Design review: a minibinder for a Pseudoruegeria methyltransferase domain protein

Target sequence: MAWWPRLRPDDRNLRPHEAPGQCIAPAASRNAAGILAVLSDHLPESGRALELASGTGQHVTACAAQHPGITWQPSEIDESRLESVRQWVDASEQANLLAPLRLDATRAPYPGAPYDVILLVNLFHLVSEEECWAILTNSAAALADGGLLCFYGPFLRDGRFASAGDRAFHAHLQGIDPGVGYKDVRDLRNWLASRGFTVKECRDMPANNLMWVCRKAG

Starting binder, 66 residues: MVDFGKFSGEEFLELIREFLERNGLDPTSEGIRIDIYSPDNIELWLSPELARLFHALAARKLREMQ

Backbone model:
Amino acid sequence: MAWWPRLRPDDRNLRPHEAPGQCIAPAASRNAAGILAVLSDHLPESGRALELASGTGQHVTACAAQHPGITWQPSEIDESRLESVRQWVDASEQANLLAPLRLDATRAPYPGAPYDVILLVNLFHLVSEEECWAILTNSAAALADGGLLCFYGPFLRDGRFASAGDRAFHAHLQGIDPGVGYKDVRDLRNWLASRGFTVKECRDMPANNLMWVCRKAG
Amino acid sequence: MVDFGKFSGEEFLELIREFLERNGLDPTSEGIRIDIYSPDNIELWLSPELARLFHALAARKLREMQ
């Protein structure tokens, strides 16, 4: 099993604004191609897309390059990540990639709604159950009729972890915040159905992750 | 240039561990931030000096994996 560094910024005001200047993110490179491939099967030719919790900005930048007919709105709550996204946006020189919004995904309404697409990468397992349902509710409200809710990450599969590594990471998250951890596919499917979404695809991805594409009823 | 995408999450964590040990550092050292989102999704933030050293180590490891 992998060594987990004893990271703890028990520092509750972790200072993202002063993050060191270079980010190395191997998973972004590996994940980007797969995520783009699934999205290319479903995204409209034109429209407006919001990415929640854009992280470094790598995914939204790649999406904007591959889907020039869609205007992409990145967002993040964390100031250091917002600065990273700004740098990626500026460097890309893509007219359809907007400057990032500071946005708390748990708070409605989302600026600029409605959107034709909302994308979330690696968010739901890093928030509480209550926050997850709030984000889903806010996203549903921010989507146009017929719009797509797309999300990617690790999940429980009917109460089971897909791997020992996933179980260990979930336990690690709960050690930091007991309210946080993996969400279950069955709970997400039930929520989506109850709100009139159709799960167009839930594709197995590398590292036991899932890519979801869900259509809001029109 | 180093293709960090060739490292699995576990291999990348091991690379970080080795880097820290070789340089007498730990995860809380100045110029370092490690954000872990999943077993395979890790972000390493480094000051420019540390990034150069990390790239050199990564390049050597990729050659050894050949």
């Amino acid at each position: 099993m992998a060594w987990w560094p004893r990271l703890r910024p028990d520092d509750r005001n972790l200072r993202p604004h002063e993050a060191p200047g270079q980010c190395i993110a191997p998973a972004a490179s590996r994940n980007a191609a797969g995520i783009l491939a699934v999205l290319s099967d479903h995204l409209p030719e034109s429209g407006r897309a919001l990415e929640l919790a854009s992280g470094t900005g790598q995914h939204v930048t790649a999406c904007a390059a591959q889907h020039p007919g869609i205007t992409w709105q990145p967002s993040e709550i964390d100031e250091s990540r917002l600065e990273s996204v700004r740098q990626w946006v500026d460097a890309s020189e893509q007219a359809n990639l907007l400057a990032p919004l500071r946005l708390d995904a748990t708070r409605a309404p989302y600026p600029g709604a409605p959107y034709d697409v909302i994308l979330l990468v690696n968010l739901f397992h890093l928030v509480s159950e209550e926050e997850c349902w709030a984000i889903l509710t806010n996203s549903a409200a921010a989507l146009a009729d017929g719009g797509l809710l797309c999300f990617y990450g690790p999940f429980l599969r009917d109460g089971r972890f897909a791997s020992a590594g996933d179980r260990a990471f979930h336990a690690h998250l709960q050690g930091i915040d007991p309210g946080v951890g993996y969400k279950d596919v069955r709970d997400l499917r039930n929520w989506l159905a109850s709100r009139g979404f159709t799960v167009k695809e839930c594709r197995d991805m590398p590292a036991n992750n899932l890519m979801w594409v869900c259509r809001k009823a029109g | 240039m180093v293709d960090f995408g060739k490292f699995s999450g576990e291999e990348f964590l091991e690379l970080i561990r080795e880097f820290l040990e070789r340089n007498g550092l730990d995860p809380t050292s100045e110029g370092i931030r490690i954000d872990i989102y999943s077993p395979d999704n890790i972000e390493l933030w480094l000051s420019p000096e540390l990034a150069r050293l990390f790239h050199a180590l990564a390049a050597r490891k990729l050659r050894e994996m050949q």

The site centers on a short target strand, Gln22 to Ile24. The binder's second strand pairs with it through the backbone of Leu44 and Leu46, while binder Phe4, Phe12 and Phe54 pack on target Ile24. Nearby, binder Asp35 and Glu43 form salt bridges with target Arg81, and the first helix rests on the target's N-terminal residues.

All structures here are computed, as is every judgment that binding rises, falls or holds. Each variant is compared with its parent, the best design up to that point.

Variant 1. With proline 27 to arginine and glutamate 43 to aspartate, we'd expect binding on par with the parent's. In a binder loop, Pro27 packs on target Pro5 and Leu7, whereas arginine only grazes Arg6. On the second strand, the shorter Asp43 still packs on target Cys23 and Ala25 but loses the Arg81 salt bridge. That bridge appears dispensable here, at least with an acid still in place. Neither substitution is kept.

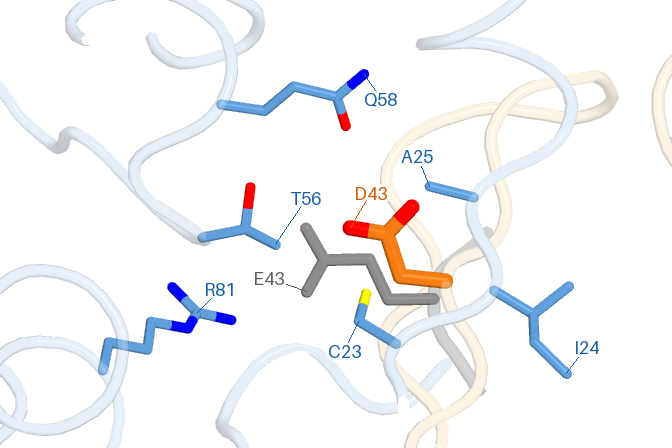
Glutamate 43 to aspartate near target Cys23, Ala25 and Arg81, with the old side chain gray, the new one orange and target residues blue. Each close-up shows one of several predicted models, with close polar atoms joined by dashes; the text follows the consensus of the predictions, so the two can differ.

Variant 2. Glycine 31 to leucine with isoleucine 34 to tyrosine gives a predicted loss of affinity. In the parent, loop residue Gly31 lightly touches target Pro20, and first-strand Ile34 packs on target Leu7. The variant has no reliable pose. Both substitutions add bulk, so crowding is plausible, but their effects cannot be separated.

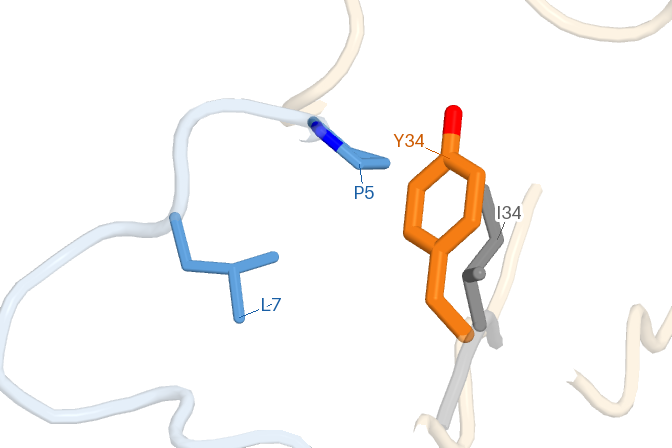
Isoleucine 34 to tyrosine beside target Pro5 and Leu7.

Variant 3. Aspartate 35 to alanine with glutamate 43 to lysine is likely a major setback. These acids, one on each binder strand, both pair with target Arg81 in the parent, and the variant cannot be placed with confidence. Removing both and putting a positive charge near the arginine probably turns attraction into repulsion.

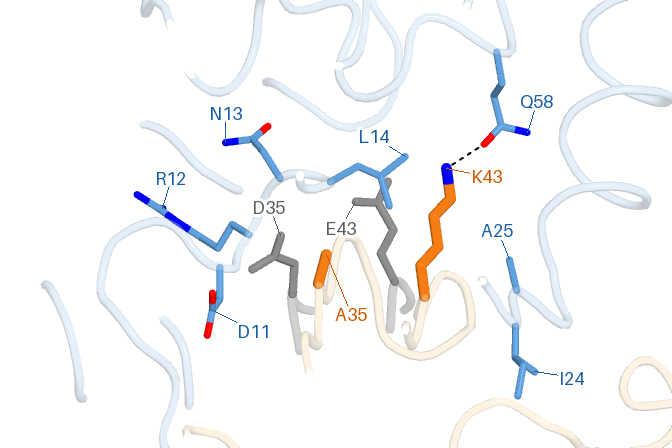
Glutamate 43 to lysine and aspartate 35 to alanine, with target Asp11, Arg12, Ile24 and Ala25.

Variant 4. Leucine 20 to lysine with tyrosine 37 to asparagine is predicted to weaken binding sharply. Leu20, in the binder's first helix, only brushes target Trp3. First-strand Tyr37 does more, hydrogen bonding to target Arg81 and packing on it and Leu126. No dependable pose emerges. The lost ring may matter, though lysine could also disturb the helix's packing.

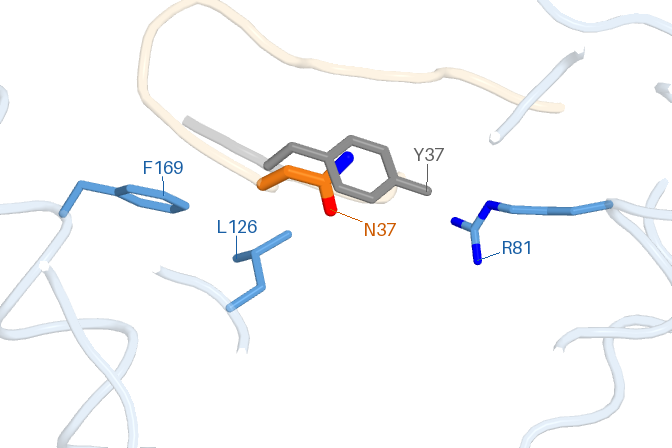
Tyrosine 37 to asparagine, laid onto the parent's pose, with target Arg81, Leu126 and Phe169.

Variant 5. The proline 27 to methionine variant ties with the parent on predicted affinity. The loop's packing on target Pro5 and Leu7 dwindles to a light touch on Pro5. Together with variant 1, this suggests that the proline's contacts contribute little. The parent stays.

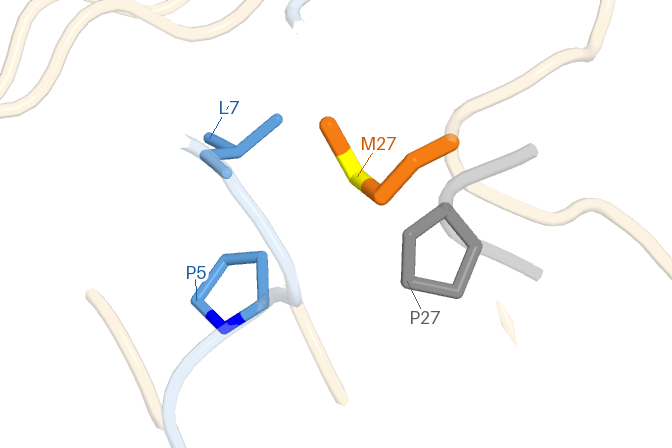
Proline 27 to methionine beside target Pro5 and Leu7.

Variant 6. The substitutions are glutamate 14 to leucine and proline 39 to methionine, and the modelled hold is looser. First-helix position 14 goes from no steady contact to grazing target Trp3. At the turn between the binder's strands, Met39 keeps proline's contact with target Trp4 but loses Gly165 and Phe169. Binder Asp40 gains hydrogen bonds to target Asn31 and Tyr152, apparently too little to offset this and the loss of binder Arg33's bond to target Ser80.

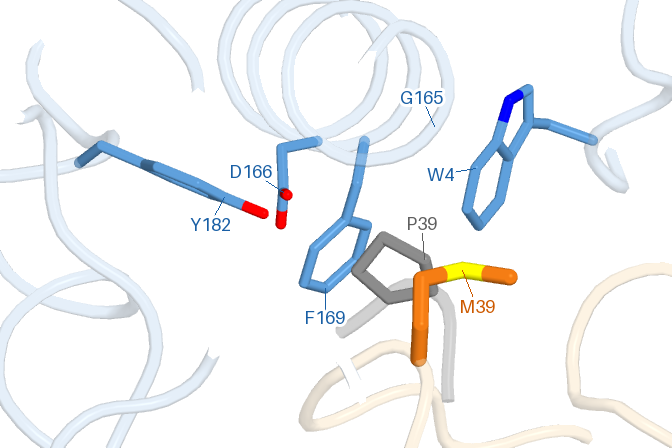
Proline 39 to methionine among target Trp4, Gly165 and Phe169.

Variant 7. For tyrosine 37 to threonine with histidine 55 to glutamine, we'd expect weaker binding than the parent's. Thr37 keeps the backbone hydrogen bond to target His125 but gives up the side-chain contacts with Arg81 and Leu126. In the second helix, Gln55 only skims target Gln22, where histidine packs on Ile24. Either lost ring could account for the decline.

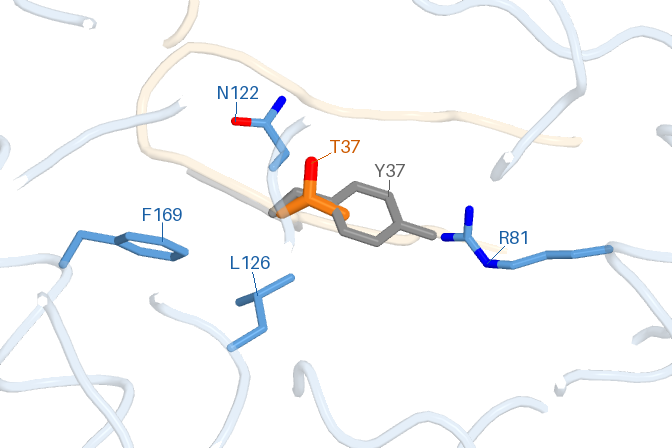
Tyrosine 37 to threonine near target Arg81, Leu126 and Phe169.

Variant 8. Leucine 46 to tryptophan yields a predicted drop in affinity. In the parent, this second-strand residue bonds backbone to backbone with target Gln22; with tryptophan, the pose becomes uncertain. The large ring may not fit where the two strands must lie close.

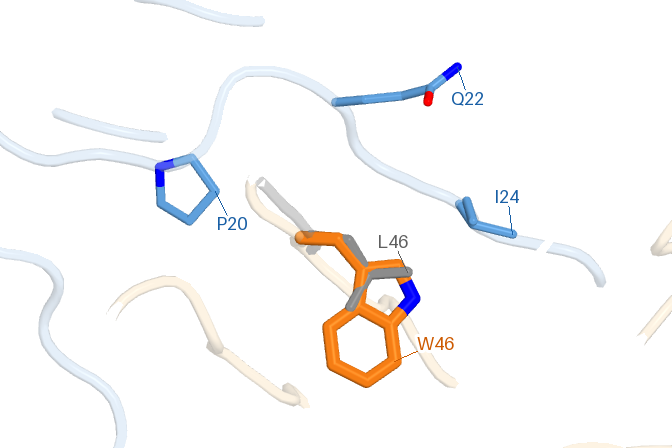
Leucine 46 to tryptophan beside target Pro20, Gln22 and Ile24.

Variant 9. Glycine 5 to alanine with serine 38 to aspartate is likely an improvement. Ala5, in the binder's opening loop, grazes target Pro26 and Arg30 just as glycine does. At the end of the first strand, Asp38 replaces serine's faint contacts with packing on target Pro154 and a hydrogen bond to Asn209, although binder Tyr37 stops packing on target Arg81. The new bond may help, and alanine may stiffen the loop. This variant becomes the parent.

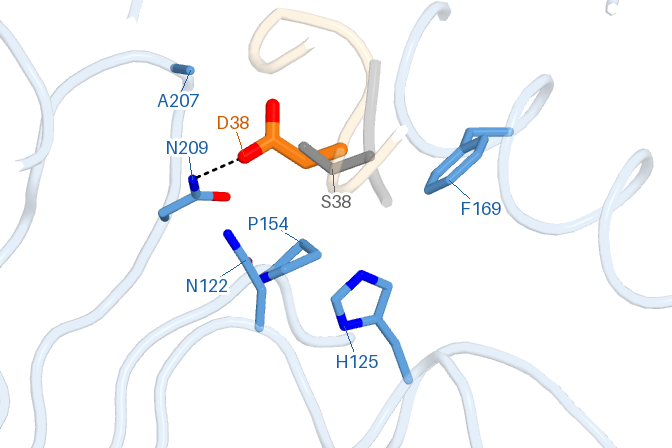
Serine 38 to aspartate near target His125, Pro154 and Asn209.

Variant 10. Aspartate 26 to glutamate with isoleucine 42 to valine is predicted to strengthen binding. Loop position 26 has no steady target contact either way, and second-strand Val42, like isoleucine, only brushes target Ile24 to Pro26. Elsewhere, binder His55 trades packing on target Ile24 for a hydrogen bond to Gln22, and binder Glu10 reaches target Ala2. The substituted residues' own contacts do not explain the gain. Both are carried forward.

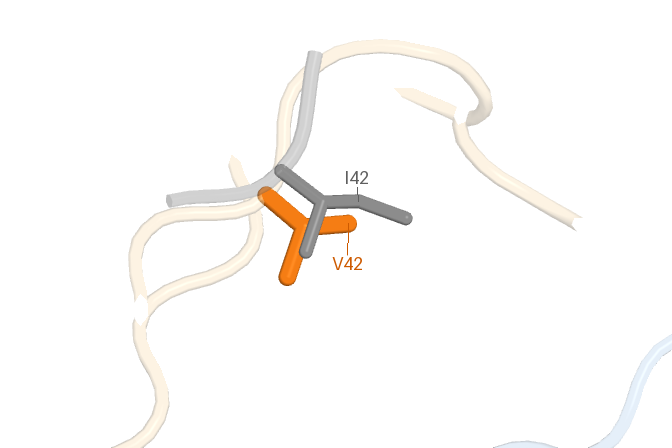
Isoleucine 42 to valine, with no target residue close enough to be drawn.

Variant 11. The variant with glycine 9 to serine and proline 39 to aspartate beats the parent on predicted affinity. Ser9 gives the first helix a new, light contact with target Arg30. In the turn, Asp39 forms a salt bridge with target Arg6 in place of proline's packing on Gly165, Asp166 and Phe169. The whole pose shifts: the first helix loses packing on target Ala2 and Trp3, binder Met1 and Phe4 meet target Trp88, and binder Ala5 meets target Ser29. The gain may reflect this new seating as much as the charge pair. Both substitutions are kept.

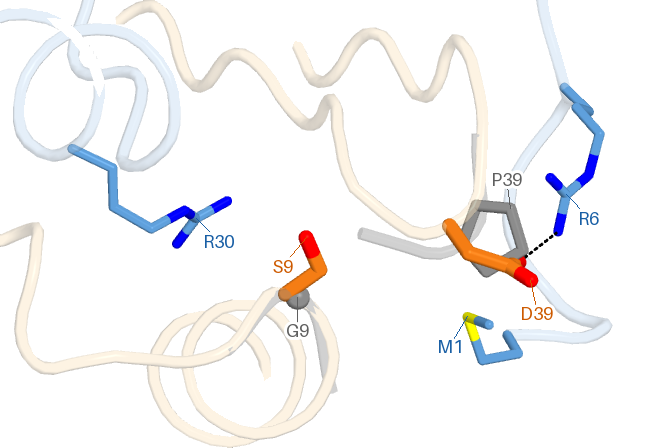
Proline 39 to aspartate and glycine 9 to serine, with the old binder laid onto the new pose near target Arg6 and Arg30.

Variant 12. The substitution is phenylalanine 4 to tryptophan, and the modelled hold is tighter. Trp4 keeps the opening loop packed on target Ile24, though both it and binder Met1 lose target Trp88. Binder Phe7 now packs on target Pro26. The larger ring may seat the loop better over this hydrophobic patch. This is the new parent.

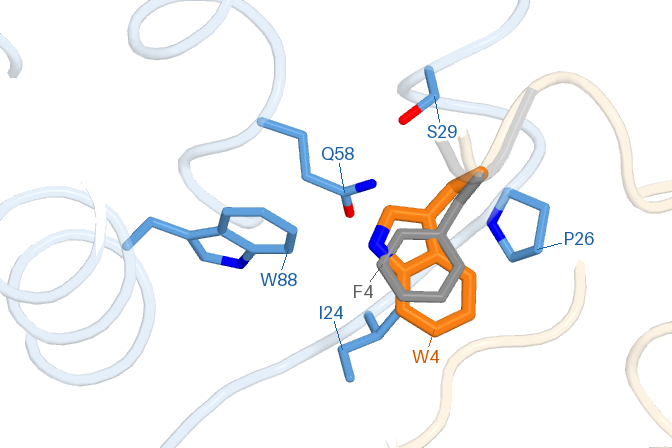
Phenylalanine 4 to tryptophan among target Ile24, Pro26 and Trp88.

Variant 13. With alanine 5 to leucine and leucine 44 to phenylalanine, we'd expect much weaker binding than the parent's. In the parent, loop residue Ala5 packs on target Ser29 and Arg30, and second-strand Leu44 pairs with the backbone of target Ile24. The variant finds no convincing pose. Either larger side chain could push the partners apart.

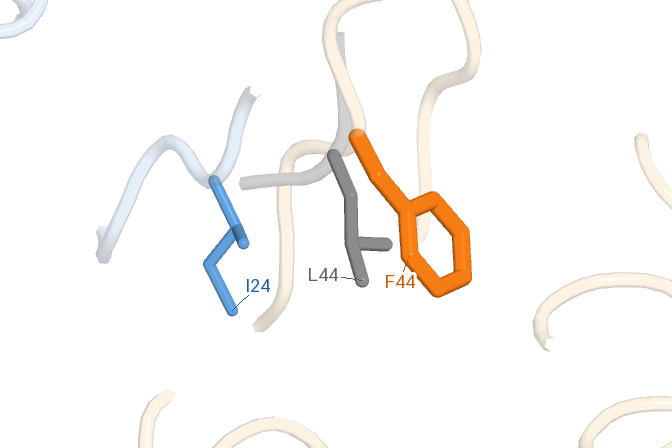
Leucine 44 to phenylalanine beside target Ile24.

Variant 14. Tyrosine 37 to phenylalanine with leucine 53 to lysine gives predicted parity. In the current pose, binder Tyr37 packs on and hydrogen bonds to target Arg8; phenylalanine, lacking the hydroxyl, only grazes Arg6 and Arg8. Second-helix position 53 makes no steady contact before or after. The hydroxyl therefore seems expendable in this pose. The parent is unchanged.

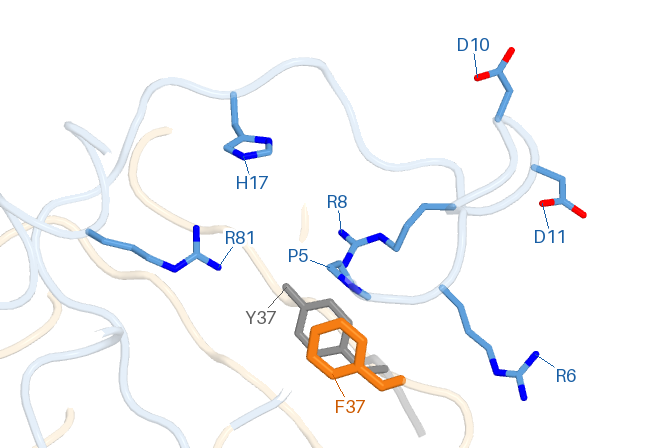
Tyrosine 37 to phenylalanine near target Arg6 and Arg8.

Variant 15. Glutamate 43 to leucine with proline 48 to tyrosine is likely a severe setback. Binder Glu43 bridges target Arg8 and Arg81 in the parent, while Pro48, at the start of the second helix, lightly touches target Gly21 and Gln87. The variant's placement is unreliable. As in variant 3, removing the acid from a basic patch is a plausible cause, but the added tyrosine may share the blame.

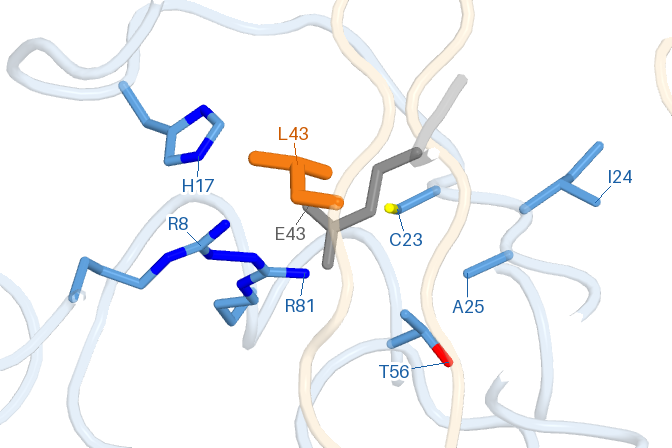
Glutamate 43 to leucine, laid onto the parent's pose, with target Arg8, Cys23 and Arg81.

Variant 16. Leucine 46 to phenylalanine is predicted to weaken binding greatly. The backbone bond to target Gln22 survives, and binder Phe7 loses its packing on target Pro26. These contacts hardly explain so large a drop, but together with variant 8 the result suggests that rings fit poorly here.

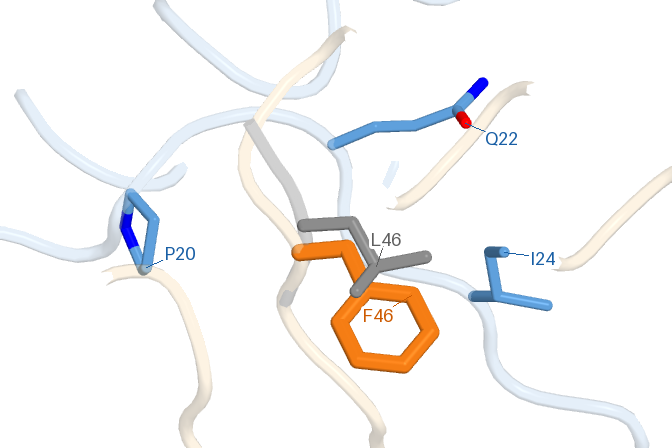
Leucine 46 to phenylalanine beside target Pro20, Gln22 and Ile24.

Variant 17. The variant with tryptophan 4 to tyrosine and valine 42 to tyrosine trails the parent by far on predicted affinity. Tyr4 keeps target Ile24 and adds Trp88 and a backbone hydrogen bond to Ser29, while second-strand Tyr42 packs on target Pro26. Despite further new contacts, binder Phe7 loses target Pro26 and its backbone bond to Arg30, and binder Ala5 also leaves Arg30. Tyr42 may displace Phe7, though neither substitution is tested alone.

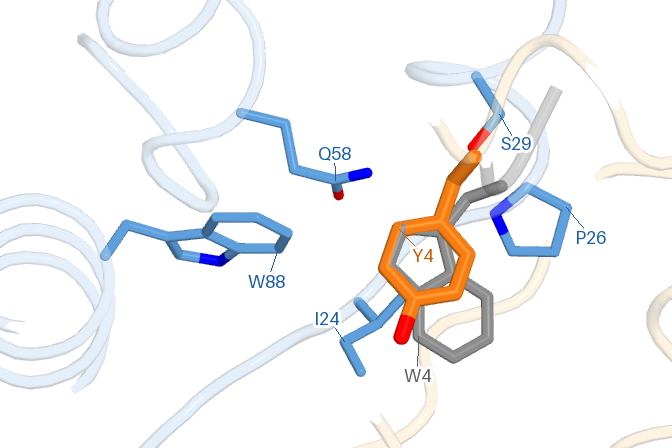
Tryptophan 4 to tyrosine among target Ile24, Ser29 and Trp88.

Variant 18. The substitutions are aspartate 35 to leucine and leucine 46 to methionine, and the modelled hold is looser. First-strand Asp35 has no steady contact in this pose, and leucine merely brushes target Leu7. Met46 keeps the backbone bond to target Gln22. The contacts offer no clear explanation, though a preference for leucine's shape would fit every variant at position 46.

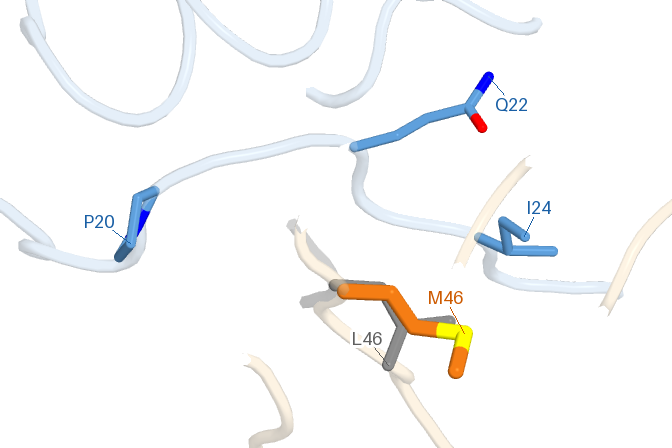
Leucine 46 to methionine beside target Pro20, Gln22 and Ile24.

The best design is variant 12, which has a confidently modelled interface and is predicted to bind far better than the start. It carries Trp4, Ala5, Ser9, Glu26, Asp38, Asp39 and Val42.

Final sequence: MVDWAKFSSEEFLELIREFLERNGLEPTSEGIRIDIYDDDNVELWLSPELARLFHALAARKLREMQ

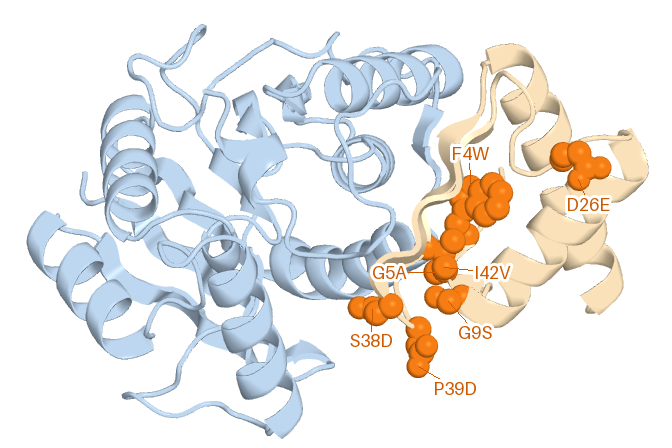
The final complex, with the target pale blue, the binder pale orange and the side chains that differ from the start as orange spheres.

The predictions favor a binder that pairs a strand with target Gln22 to Ile24 and covers the neighboring hydrophobic surface with aromatics. Leucines at binder positions 44 and 46 carry the pairing, and Trp45 between them packs on target Pro20, Cys23 and the helix bearing Arg81. Binder Trp4, Phe12 and Phe54 cover target Ile24, with Phe7 and Phe12 on Pro26. Tryptophan at position 4 is the only gain traced to a single substitution.

They also favor acids facing the target's arginines, notably binder Glu43 between target Arg8 and Arg81, and possibly Asp39, though its bridge to target Arg6 is not a firm contact in the final model. Position 37 seems to suit an aromatic ring, with or without a hydroxyl, and positions 5 and 42 small side chains, although this evidence comes from paired substitutions. Position 27 is tolerant in the starting pose.

The clearest thing to avoid is an aromatic ring at position 46. Added bulk at 5, 42 or 44, and a basic or hydrophobic residue at 43, are also suspect. Extra contacts are a poor guide when they come at the cost of the opening loop's fit against target Pro26 and Arg30.